Client: How does an antibody grip a surface crowded with carboxylates, which water already solvates well? That is the problem at this site on a CBM6 domain-containing protein from Halobacteria.

The target is: MSHRANYATLYLGVQLAPERRVLDLDWATNVGDTTDVYEFEVPTDDAQDAYVGLQAFDVGEYGHEIEVNGEPLSGFDIPPNDGWQYWVDTLTDVTLREGTNTLRIRRDPDSRDAFAVGTVTVHWKEPDGSI

The starting Fv is: VH: QVQLQQPGAELVRPGASVKLSCKASGYNFKYYYMNWFKQRPDQGLEWIGRIDPKNGETHYNQKFKDKAILTVDRSSSTAYMQLSSLTSEDSAVYYCTRQKVGRFIIPRLYYWGQGTSVTVSS VL: DVVMTQTPLSLPVSLGDQASISCRSSQTVLQINGDSNLHWYLQKPGQSPKLLIYKASSQASGVPDRFSGSGSGTDFTLKISRVEAEDLGVYFCSQIGPDSVTFGGGTKLEIK

Predicted starting complex, target first:
């Protein structure tokens, strides 16, 4: 069966910080512990080999979560790093569905870590329906 | 907001059993271990055991393996601990507390229930 | 089991004093990644425990800066730079292992 790559792009541009730790970033509004729910469209019920990529800034600790369709990704393990990084993780425990899918990021509420998220991309393979 | 809600008190007779509840809200229940602790007045905390709500797997402190049975009901996001053959030694406050699970996460216990005071009275 | 031994058992202070509480584990709590499996809690009367410090020195969210933790291996210290009335209660250290979870016996911080 033939497959092709597809993707969605989500422009978050926010930071997740406790009030005393807000990063001095003009472009990133602080949303506290949890982002809004971001929606993206998947045109198939047979999406395969999905993965997410994200821009992260000033991640200080492990323990933050990214949720797809309400399910946290197992192994969300962006290493601590000062400044910008681009990180990729597979969606091995999450099934994308035809139509609207959701993404949300959560800061670990028991830590003081503050970080920012830029652009998030979701990638998958889909059946080649061109006949 | 994460909450672990426990009943405030239970009064039980010696030799009976009691089933304590811990109702979770504000998070995805099946992705966090639930731990249980015993605390007698003016004493430290004793770990009873933990349960993985994803699959029901349990791990007990050996001291409590014949005293406590841990279960979960994922549909109601509720953890349970059944204590059997109660004696005065079982009179204590019992806490539930969740544990974040992660490959690179050092476990710690941030969110706690308010505790259930169990009194075993003849 | 990893035994956690705290000293002192009781620590009388005046408000504004510095306080120091020690915790010793019977075996190392240092993990391969360099983090310590050592955490500090405060339990105020009638309340559940509250996480103060995790991984020996990281402050939990909502915890004032006057609380600090230090140490490694088997010997750990919690310090309070200026004790306030809200800090009174019983302090516990703990470790959370795959096969056992143990807390120290507690240190009661009280007004002299």
């Amino acid at each position: 069966m033939s497959h092709r790559a597809n993707y969605a792009t989500l422009y978050l541009g926010v930071q997740l910080a406790p009030e005393r730790r807000v990063l001095d970033l003009d472009w990133a509004t602080n949303v506290g512990d949890t982002t809004d729910v971001y929606e993206f469209e998947v045109p198939t019920d047979d999406a395969q080999d999905a993965y997410v990529g994200l821009q992260a800034f000033d991640v200080g600790e492990y323990g933050h979560e990214i949720e797809v369709n309400g399910e946290p990704l197992s192994g969300f393990d962006i290493p601590p790093n000062d400044g910008w990084q681009y990180w990729v993780d597979t969606l091995t425990d999450v099934t994308l569905r035809e139509g609207t899918n959701t993404l949300r990021i959560r800061r670990d509420p028991d830590s003081r870590d503050a970080f920012a998220v830029g652009t998030v991309t979701v990638h998958w393979k889909e059946p080649d329906g061109s006949i | 907001q994460v909450q672990l809600q426990q009943p405030g008190a239970e009064l039980v007779r010696p030799g009976a059993s009691v089933k304590l509840s811990c109702k979770a809200s504000g998070y995805n229940f099946k992705y966090y271990y639930m731990n249980w602790f015993k605390q007698r007045p003016d004493q430290g905390l004793e770990w009873i055991g933990r349960i993985d709500p994803k699959n029901g797997e349990t791990h007990y402190n050996q001291k409590f393996k014949d005293k406590a049975i841990l279960t979960v009901d994922r549909s109601s996001s509720t953890a349970y601990m059944q204590l059997s053959s109660l004696t005065s030694e079982d009179s204590a406050v019992y806490y539930c507390t969740r544990q974040k699970v992660g490959r690179f996460i050092i476990p710690r216990l941030y969110y706690w229930g308010q505790g259930t005071s169990v009194t075993v009275s003849s | 089991d990893v035994v956690m031994t705290q000293t002192p058992l009781s620590l009388p202070v005046s408000l504004g004093d510095q306080a120091s509480i020690s915790c010793r584990s019977s075996q190392t709590v240092l993990q391969i990644n360099g983090d310590s499996n050592l955490h500090w809690y405060l339990q105020k009367p009638g309340q559940s425990p509250k996480l103060l410090i995790y991984k020996a020195s990281s402050q939990a969210s909502g915890v004032p800066d006057r609380f600090s933790g230090s140490g490694s291996g088997t010997d750990f210290t919690l310090k309070i730079s200026r004790v306030e009335a809200e800090d009174l209660g019983v302090y516990f250290c703990s470790q959370i292992g795959p096969d056992s979870v143990t807390f120290g016996g507690g240190t009661k911080l009280e007004i002299k």

Consultant: Every structure and effect on binding here comes from computation, not experiment. Numbering is sequential along each chain, and heavy-chain or light-chain marks the binder's residues.

Client: We begin with heavy-chain tyrosine 110 to threonine. The tyrosine rests against target Asp110. Should this candidate bind worse than the starting design?

Consultant: Yes, it is predicted to bind worse, so the start remains our incumbent. No reliable pose emerges, but threonine may be too small to cover that surface.

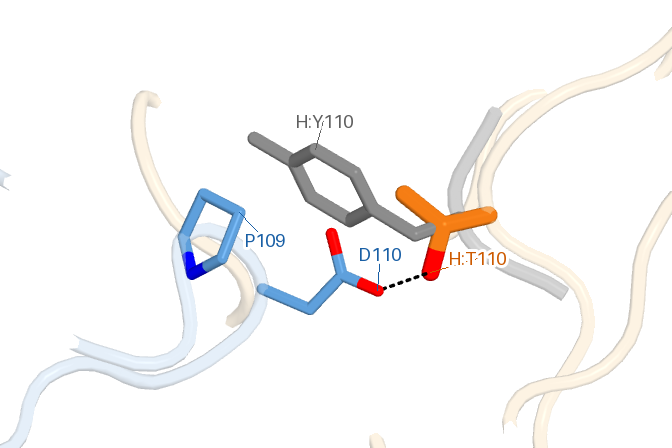
Heavy-chain tyrosine 110 (gray) to threonine (orange) appears beside target Pro109 and Asp110 (blue). These views use one predicted model apiece and draw its polar contacts as dashes; the discussion ignores those that don't recur across predictions.

Client: True or false: heavy-chain tyrosine 111 to leucine, replacing a ring that lies on target Pro109, would favor binding.

Consultant: False; predicted binding falls sharply. The pose is uncertain, though aromatic rings often stack well on proline, and leucine has no such face.

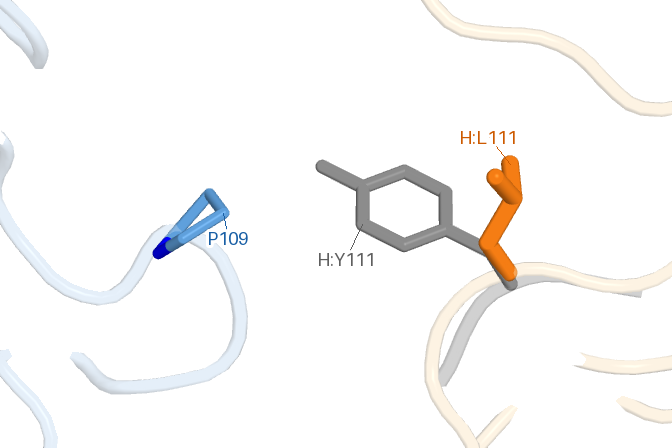
Heavy-chain tyrosine 111 to leucine is overlaid on the earlier pose, near target Pro109.

Client: Take heavy-chain asparagine 28 to glycine, tyrosine 31 to glutamine and phenylalanine 104 to leucine. On the target, the asparagine hydrogen-bonds to the Gly70 backbone, the tyrosine engages Glu71 and Pro72, and the phenylalanine touches Tyr62 and Asp77. Is affinity intact?

Consultant: No, predicted affinity drops steeply, with no dependable pose. Losing two rings could explain it, but the substitutions' effects cannot be separated.

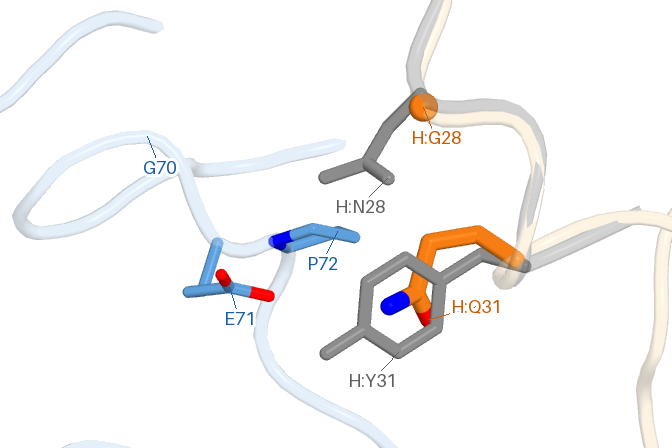
Heavy-chain tyrosine 31 to glutamine and asparagine 28 to glycine are overlaid on the earlier pose, near target Gly70, Glu71 and Pro72.

Client: Now heavy-chain asparagine 28 to threonine, tyrosine 31 to lysine and glutamine 99 to arginine. The first two residues meet that same Gly70 to Pro72 stretch; the glutamine has no steady partner. Should we expect worse binding?

Consultant: Yes, far worse in the prediction, and the placement is unresolved. Simply adding positive charge near an acidic site seems insufficient.

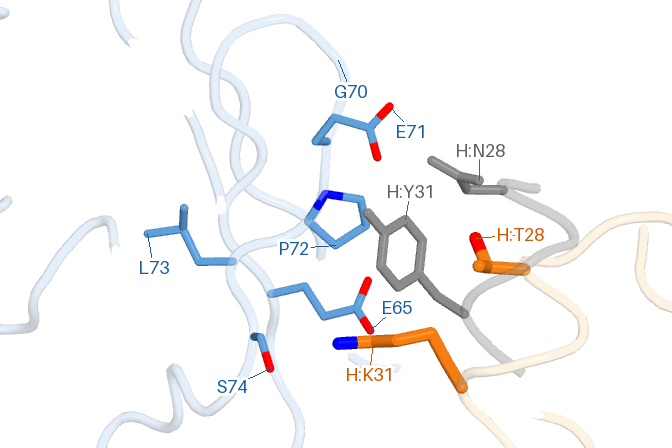
Heavy-chain tyrosine 31 to lysine and asparagine 28 to threonine appear with target Gly70, Glu71 and Pro72.

Client: Consider heavy-chain asparagine 28 to phenylalanine, with light-chain asparagine 33 to histidine and serine 61 to aspartate. The heavy-chain asparagine bonds to target Gly70, the light-chain one lacks a stable contact, and the serine pairs backbone to backbone with target Asp110. True or false: these favor binding.

Consultant: True, as modelled, and this becomes the incumbent. The phenylalanine lies against target Glu67 and Pro72, the histidine against Tyr62, and the aspartate against Pro18. Salt bridges from the third heavy-chain loop also rearrange. Broader packing may help, but no single substitution earns the credit.

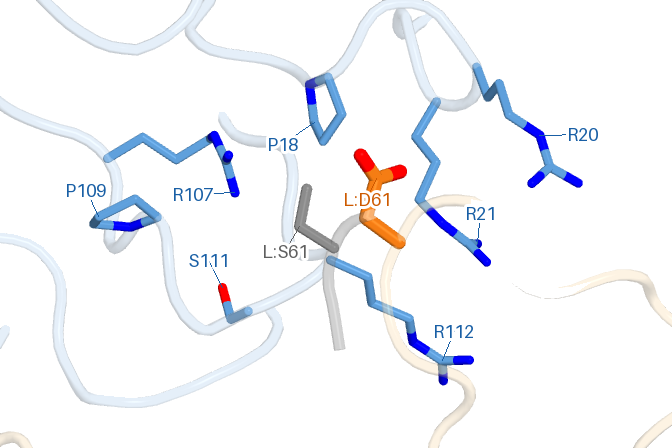
Light-chain serine 61 to aspartate appears with target Pro18, Arg20 and Arg112.

Client: Does heavy-chain lysine 30 to tyrosine leave affinity intact? The lysine makes no lasting target contact.

Consultant: No, computed affinity drops greatly, and no clear pose remains. Contacts don't explain this; perhaps the charge attracts the acidic surface from a distance.

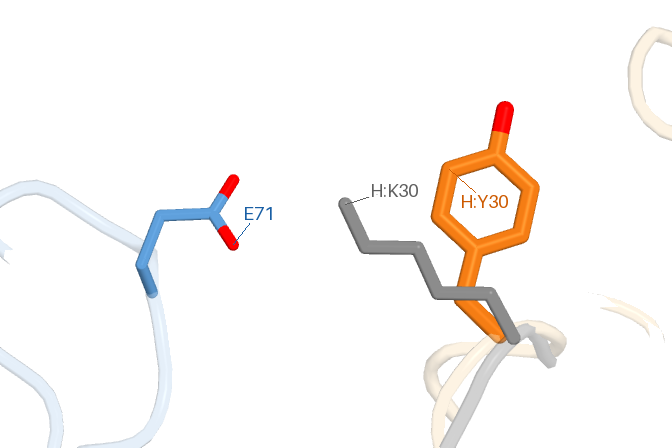
Heavy-chain lysine 30 to tyrosine is overlaid on the earlier pose, near target Glu71.

Client: Should reverting light-chain aspartate 61 to serine weaken binding? The aspartate touches target Pro18.

Consultant: Yes, predicted binding is far worse, with no trustworthy pose. Aspartate matters in this background, possibly because it complements nearby target arginines.

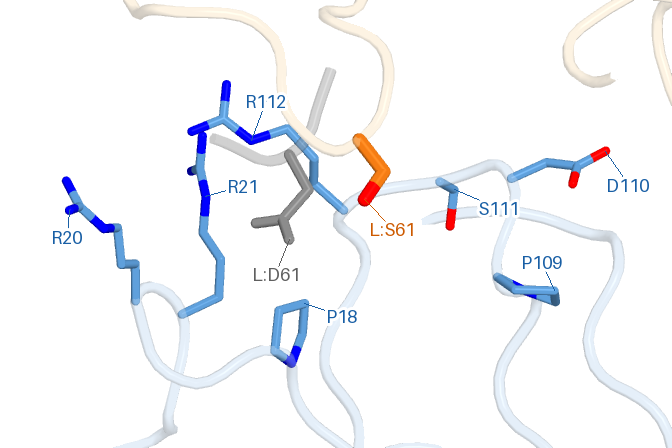
Light-chain aspartate 61 to serine appears with target Pro18, Arg20 and Arg112.

Client: Next come heavy-chain phenylalanine 28 to asparagine, tyrosine 31 to phenylalanine and lysine 100 to arginine. Both original rings touch target Pro72, while the lysine engages Gly63, Glu65 and Asp108. True or false: binding benefits.

Consultant: False; modelled binding is much poorer, and the antibody docks differently. The asparagine now reaches target Glu19, the phenylalanine Pro18 and Arg112, and the arginine Asp58 and Asp113. Together they apparently undermine the earlier arrangement.

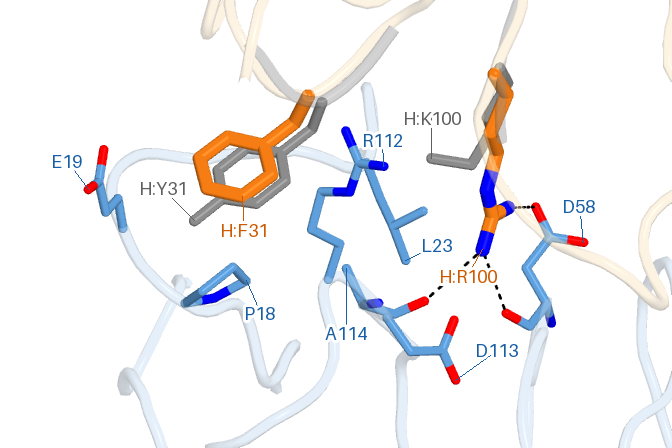
Heavy-chain lysine 100 to arginine and tyrosine 31 to phenylalanine appear near target Pro18, Asp58, Arg112 and Asp113, with the old binder overlaid on the new pose.

Client: Does heavy-chain tyrosine 110 to isoleucine, at the contact with target Asp110, preserve affinity?

Consultant: No, predicted affinity drops heavily, without a convincing pose. Given the threonine result too, a branched side chain seems a poor replacement for the ring, even when hydrophobic.

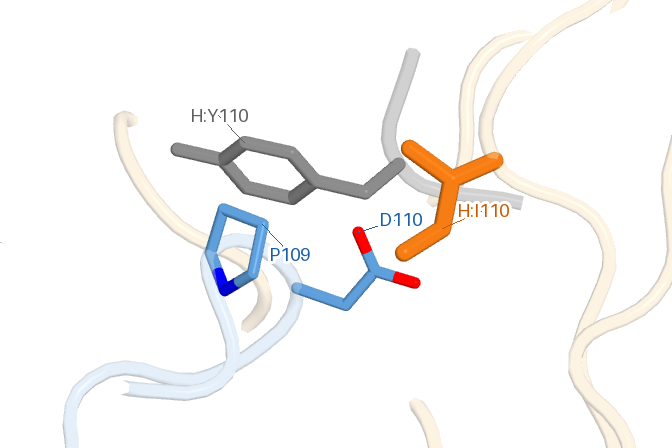
Heavy-chain tyrosine 110 to isoleucine appears with target Pro109 and Asp110.

Client: Take heavy-chain phenylalanine 28 to threonine, with light-chain histidine 33 to asparagine and aspartate 61 to serine. The outgoing residues cover target Glu67, Pro72, Tyr62 and Pro18. Should this bind worse than the incumbent?

Consultant: Yes, it is expected to bind worse. Threonine only grazes target Glu67 and asparagine finds no steady partner, although serine recovers its backbone bond to Asp110. Lost packing is a plausible cause. The setback is smaller than with serine alone, so context appears to matter.

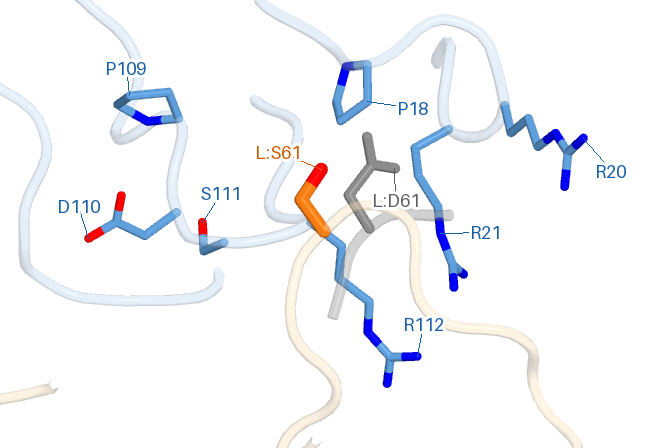
Light-chain aspartate 61 to serine appears with target Pro18, Asp110 and Arg112.

Client: True or false: heavy-chain tyrosine 110 to tryptophan, again opposite target Asp110, would favor binding.

Consultant: True; the predicted gain is large, making this the incumbent. Tryptophan spans target Asp110 and Ser111, though heavy-chain Ile105 leaves target Gly63. A preference for a broad aromatic face would fit all the substitutions here.

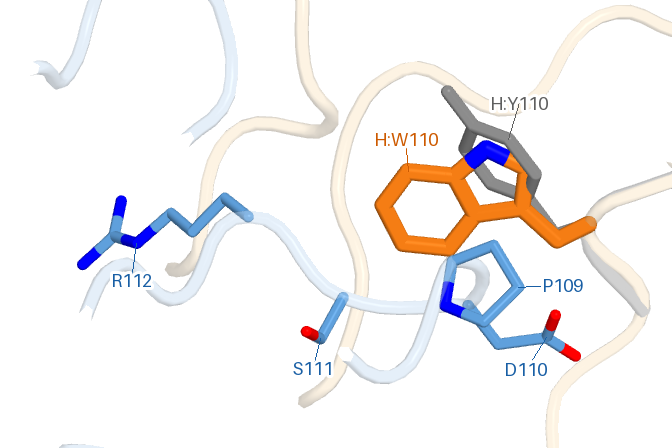
Heavy-chain tyrosine 110 to tryptophan appears with target Asp110 and Ser111.

Client: Does heavy-chain phenylalanine 28 to tryptophan leave affinity intact? The phenylalanine currently touches target Glu67, Gly70 and Pro72.

Consultant: Yes, computed affinity is about the same, and the incumbent stays. Tryptophan keeps target Glu67 and Pro72 and trades Gly70 for Glu65 and Arg106. Phenylalanine probably supplies the useful coverage already.

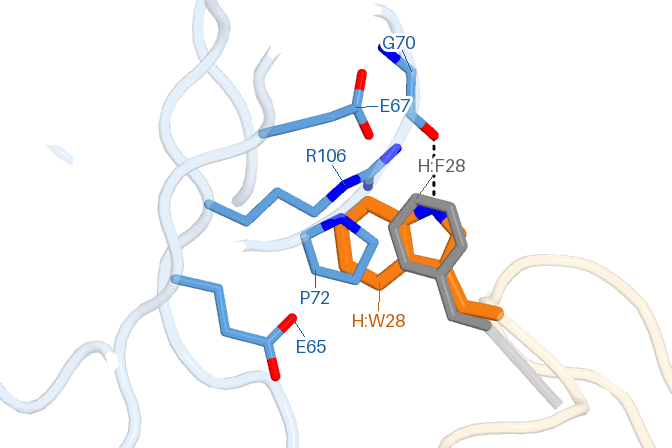
Heavy-chain phenylalanine 28 to tryptophan appears with target Glu65, Glu67, Pro72 and Arg106.

Client: Should light-chain tyrosine 54 to aspartate bind worse? This framework tyrosine hydrogen-bonds to target Glu61 and the Arg112 backbone, and touches Ser111.

Consultant: Yes, far worse by prediction, with no settled pose. Aspartate likely sacrifices those contacts while bringing a repelling charge toward Glu61.

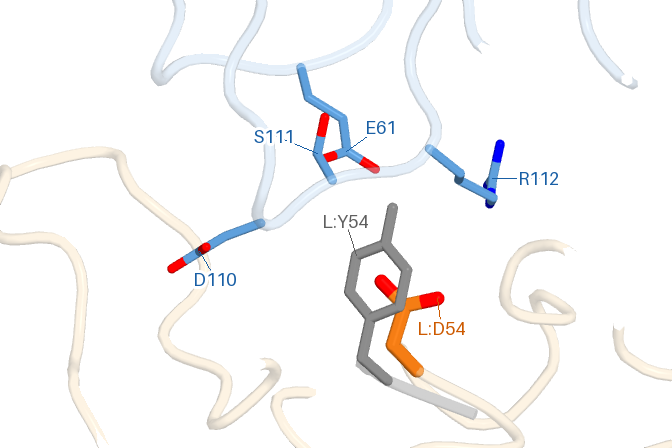
Light-chain tyrosine 54 to aspartate appears with target Glu61, Ser111 and Arg112.

Client: Consider heavy-chain glycine 102 to arginine and isoleucine 105 to valine, with light-chain serine 58 to threonine. The glycine has no consistent contact, the isoleucine meets target Tyr62, and the serine brushes Arg112. True or false: these favor binding.

Consultant: True; predicted binding improves, and this becomes the incumbent. Arginine forms salt bridges with target Glu65 and Asp77 and hydrogen-bonds to the backbones of Gly63, His64 and Phe76. Valine retains Tyr62, and threonine settles against Arg112. Arginine's charged, hydrogen-donating tip looks well suited to this oxygen-rich patch, though its contribution is not isolated.

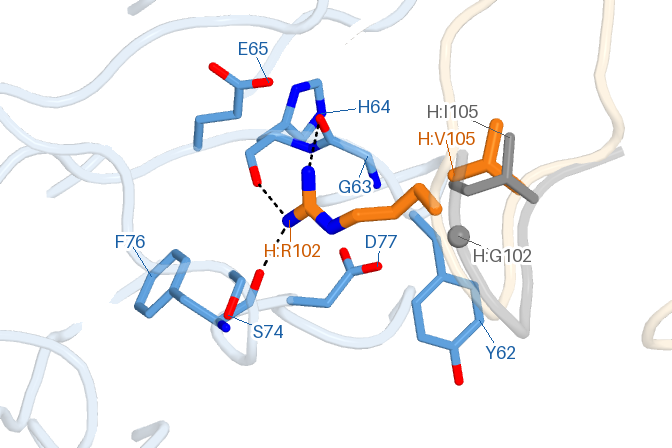
Heavy-chain glycine 102 to arginine and isoleucine 105 to valine appear with target Tyr62, Gly63, Glu65 and Asp77.

Client: Does affinity survive heavy-chain phenylalanine 28 to methionine and arginine 102 to tyrosine, with light-chain threonine 58 to asparagine? The phenylalanine covers target Glu67 and Pro72; the others make the contacts you just describe.

Consultant: No, modelled affinity drops sharply. Methionine keeps the same partners and asparagine hydrogen-bonds to target Arg112. Tyrosine bonds to target Asp77 and the Phe76 backbone but cannot form salt bridges. I suspect the lost charge, although contacts shift elsewhere too.

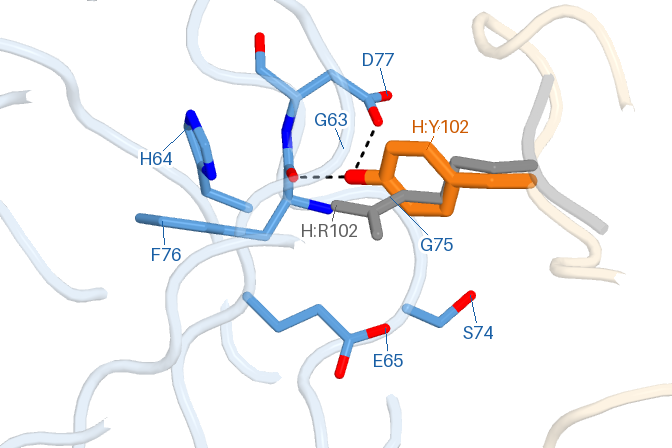
Heavy-chain arginine 102 to tyrosine appears with target Gly63, Glu65, Phe76 and Asp77.

Client: Should heavy-chain arginine 108 to tyrosine bind worse? The arginine pairs with target Glu61 and Asp108 and bonds to the Asp110 backbone.

Consultant: Yes, it is predicted to be far worse. Tyrosine keeps the backbone bond but loses the salt bridges, and heavy-chain Lys100 lets go of target Gly63 and Glu65. The arginine appears to support a wider charged network.

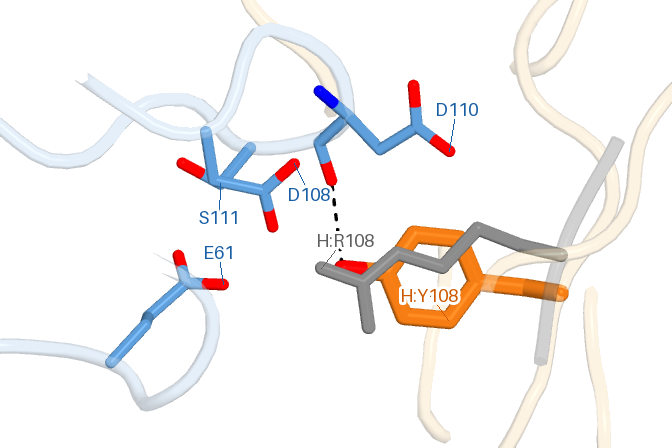
Heavy-chain arginine 108 to tyrosine appears with target Glu61, Asp108 and Asp110.

Client: Take heavy-chain tyrosine 31 to glycine and lysine 100 to arginine, with light-chain threonine 58 to lysine. At present the tyrosine holds target Glu71 and Pro72, the lysine Gly63, Glu65 and Asp108, and the threonine Arg112. True or false: binding benefits.

Consultant: False; expected binding is much weaker. Arginine preserves the salt bridges, but glycine loses the ring's contacts, and the new lysine sits close to positively charged target Arg112. Lost packing and repulsion may both contribute.

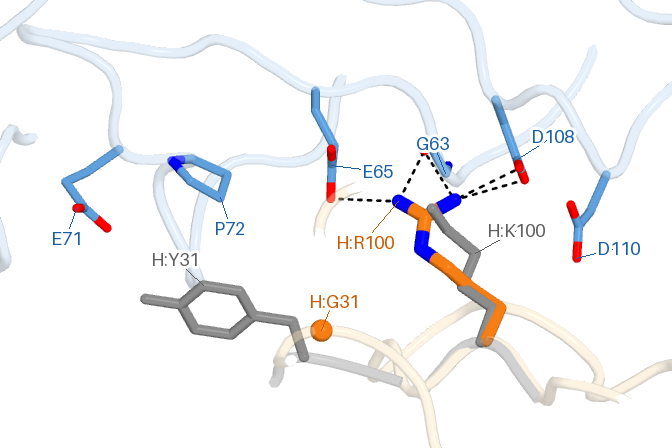
Heavy-chain lysine 100 to arginine and tyrosine 31 to glycine appear with target Glu65, Glu71, Pro72 and Asp108.

Client: Which design comes out best overall?

Consultant: The incumbent, predicted to bind far better than the start, with a confidently modelled interface. It gains heavy-chain Phe28, Arg102, Val105 and Trp110, and light-chain His33, Thr58 and Asp61.

Its sequence is: VH: QVQLQQPGAELVRPGASVKLSCKASGYFFKYYYMNWFKQRPDQGLEWIGRIDPKNGETHYNQKFKDKAILTVDRSSSTAYMQLSSLTSEDSAVYYCTRQKVRRFVIPRLWYWGQGTSVTVSS VL: DVVMTQTPLSLPVSLGDQASISCRSSQTVLQIHGDSNLHWYLQKPGQSPKLLIYKASTQADGVPDRFSGSGSGTDFTLKISRVEAEDLGVYFCSQIGPDSVTFGGGTKLEIK

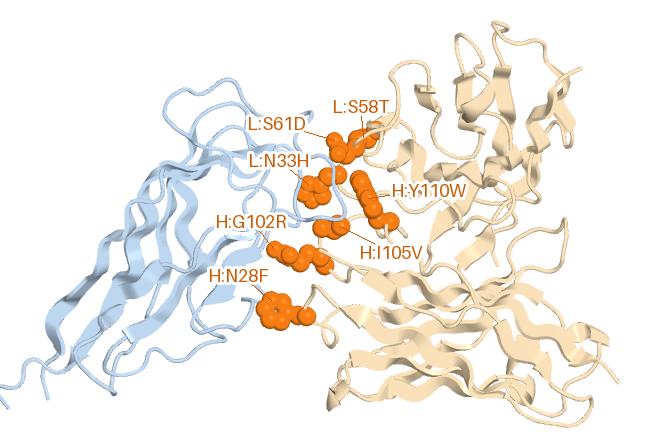
The whole complex shows the target in pale blue and the binder in pale orange, with side chains that differ from the start as orange spheres.

Client: So what does this target want from a binder?

Consultant: The predictions favor precisely placed positive charges in the third heavy-chain loop: Arg98, Lys100, Arg102 and Arg108, facing target Glu61, Glu65, Asp77, Asp108 and Asp110. Around them they favor aromatic rings: heavy-chain Trp110 and Tyr111 over target Pro109 to Ser111, heavy-chain Phe28 and Tyr31 at target Pro72, and light-chain Tyr54 at target Glu61. Near the target's Arg20 and Arg112, the preference turns acidic, with light-chain Asp61.

They argue against trading those rings for small or aliphatic side chains, removing the charge of heavy-chain Arg108 or Lys30, and placing like charges together. Positions changed only in groups remain less certain.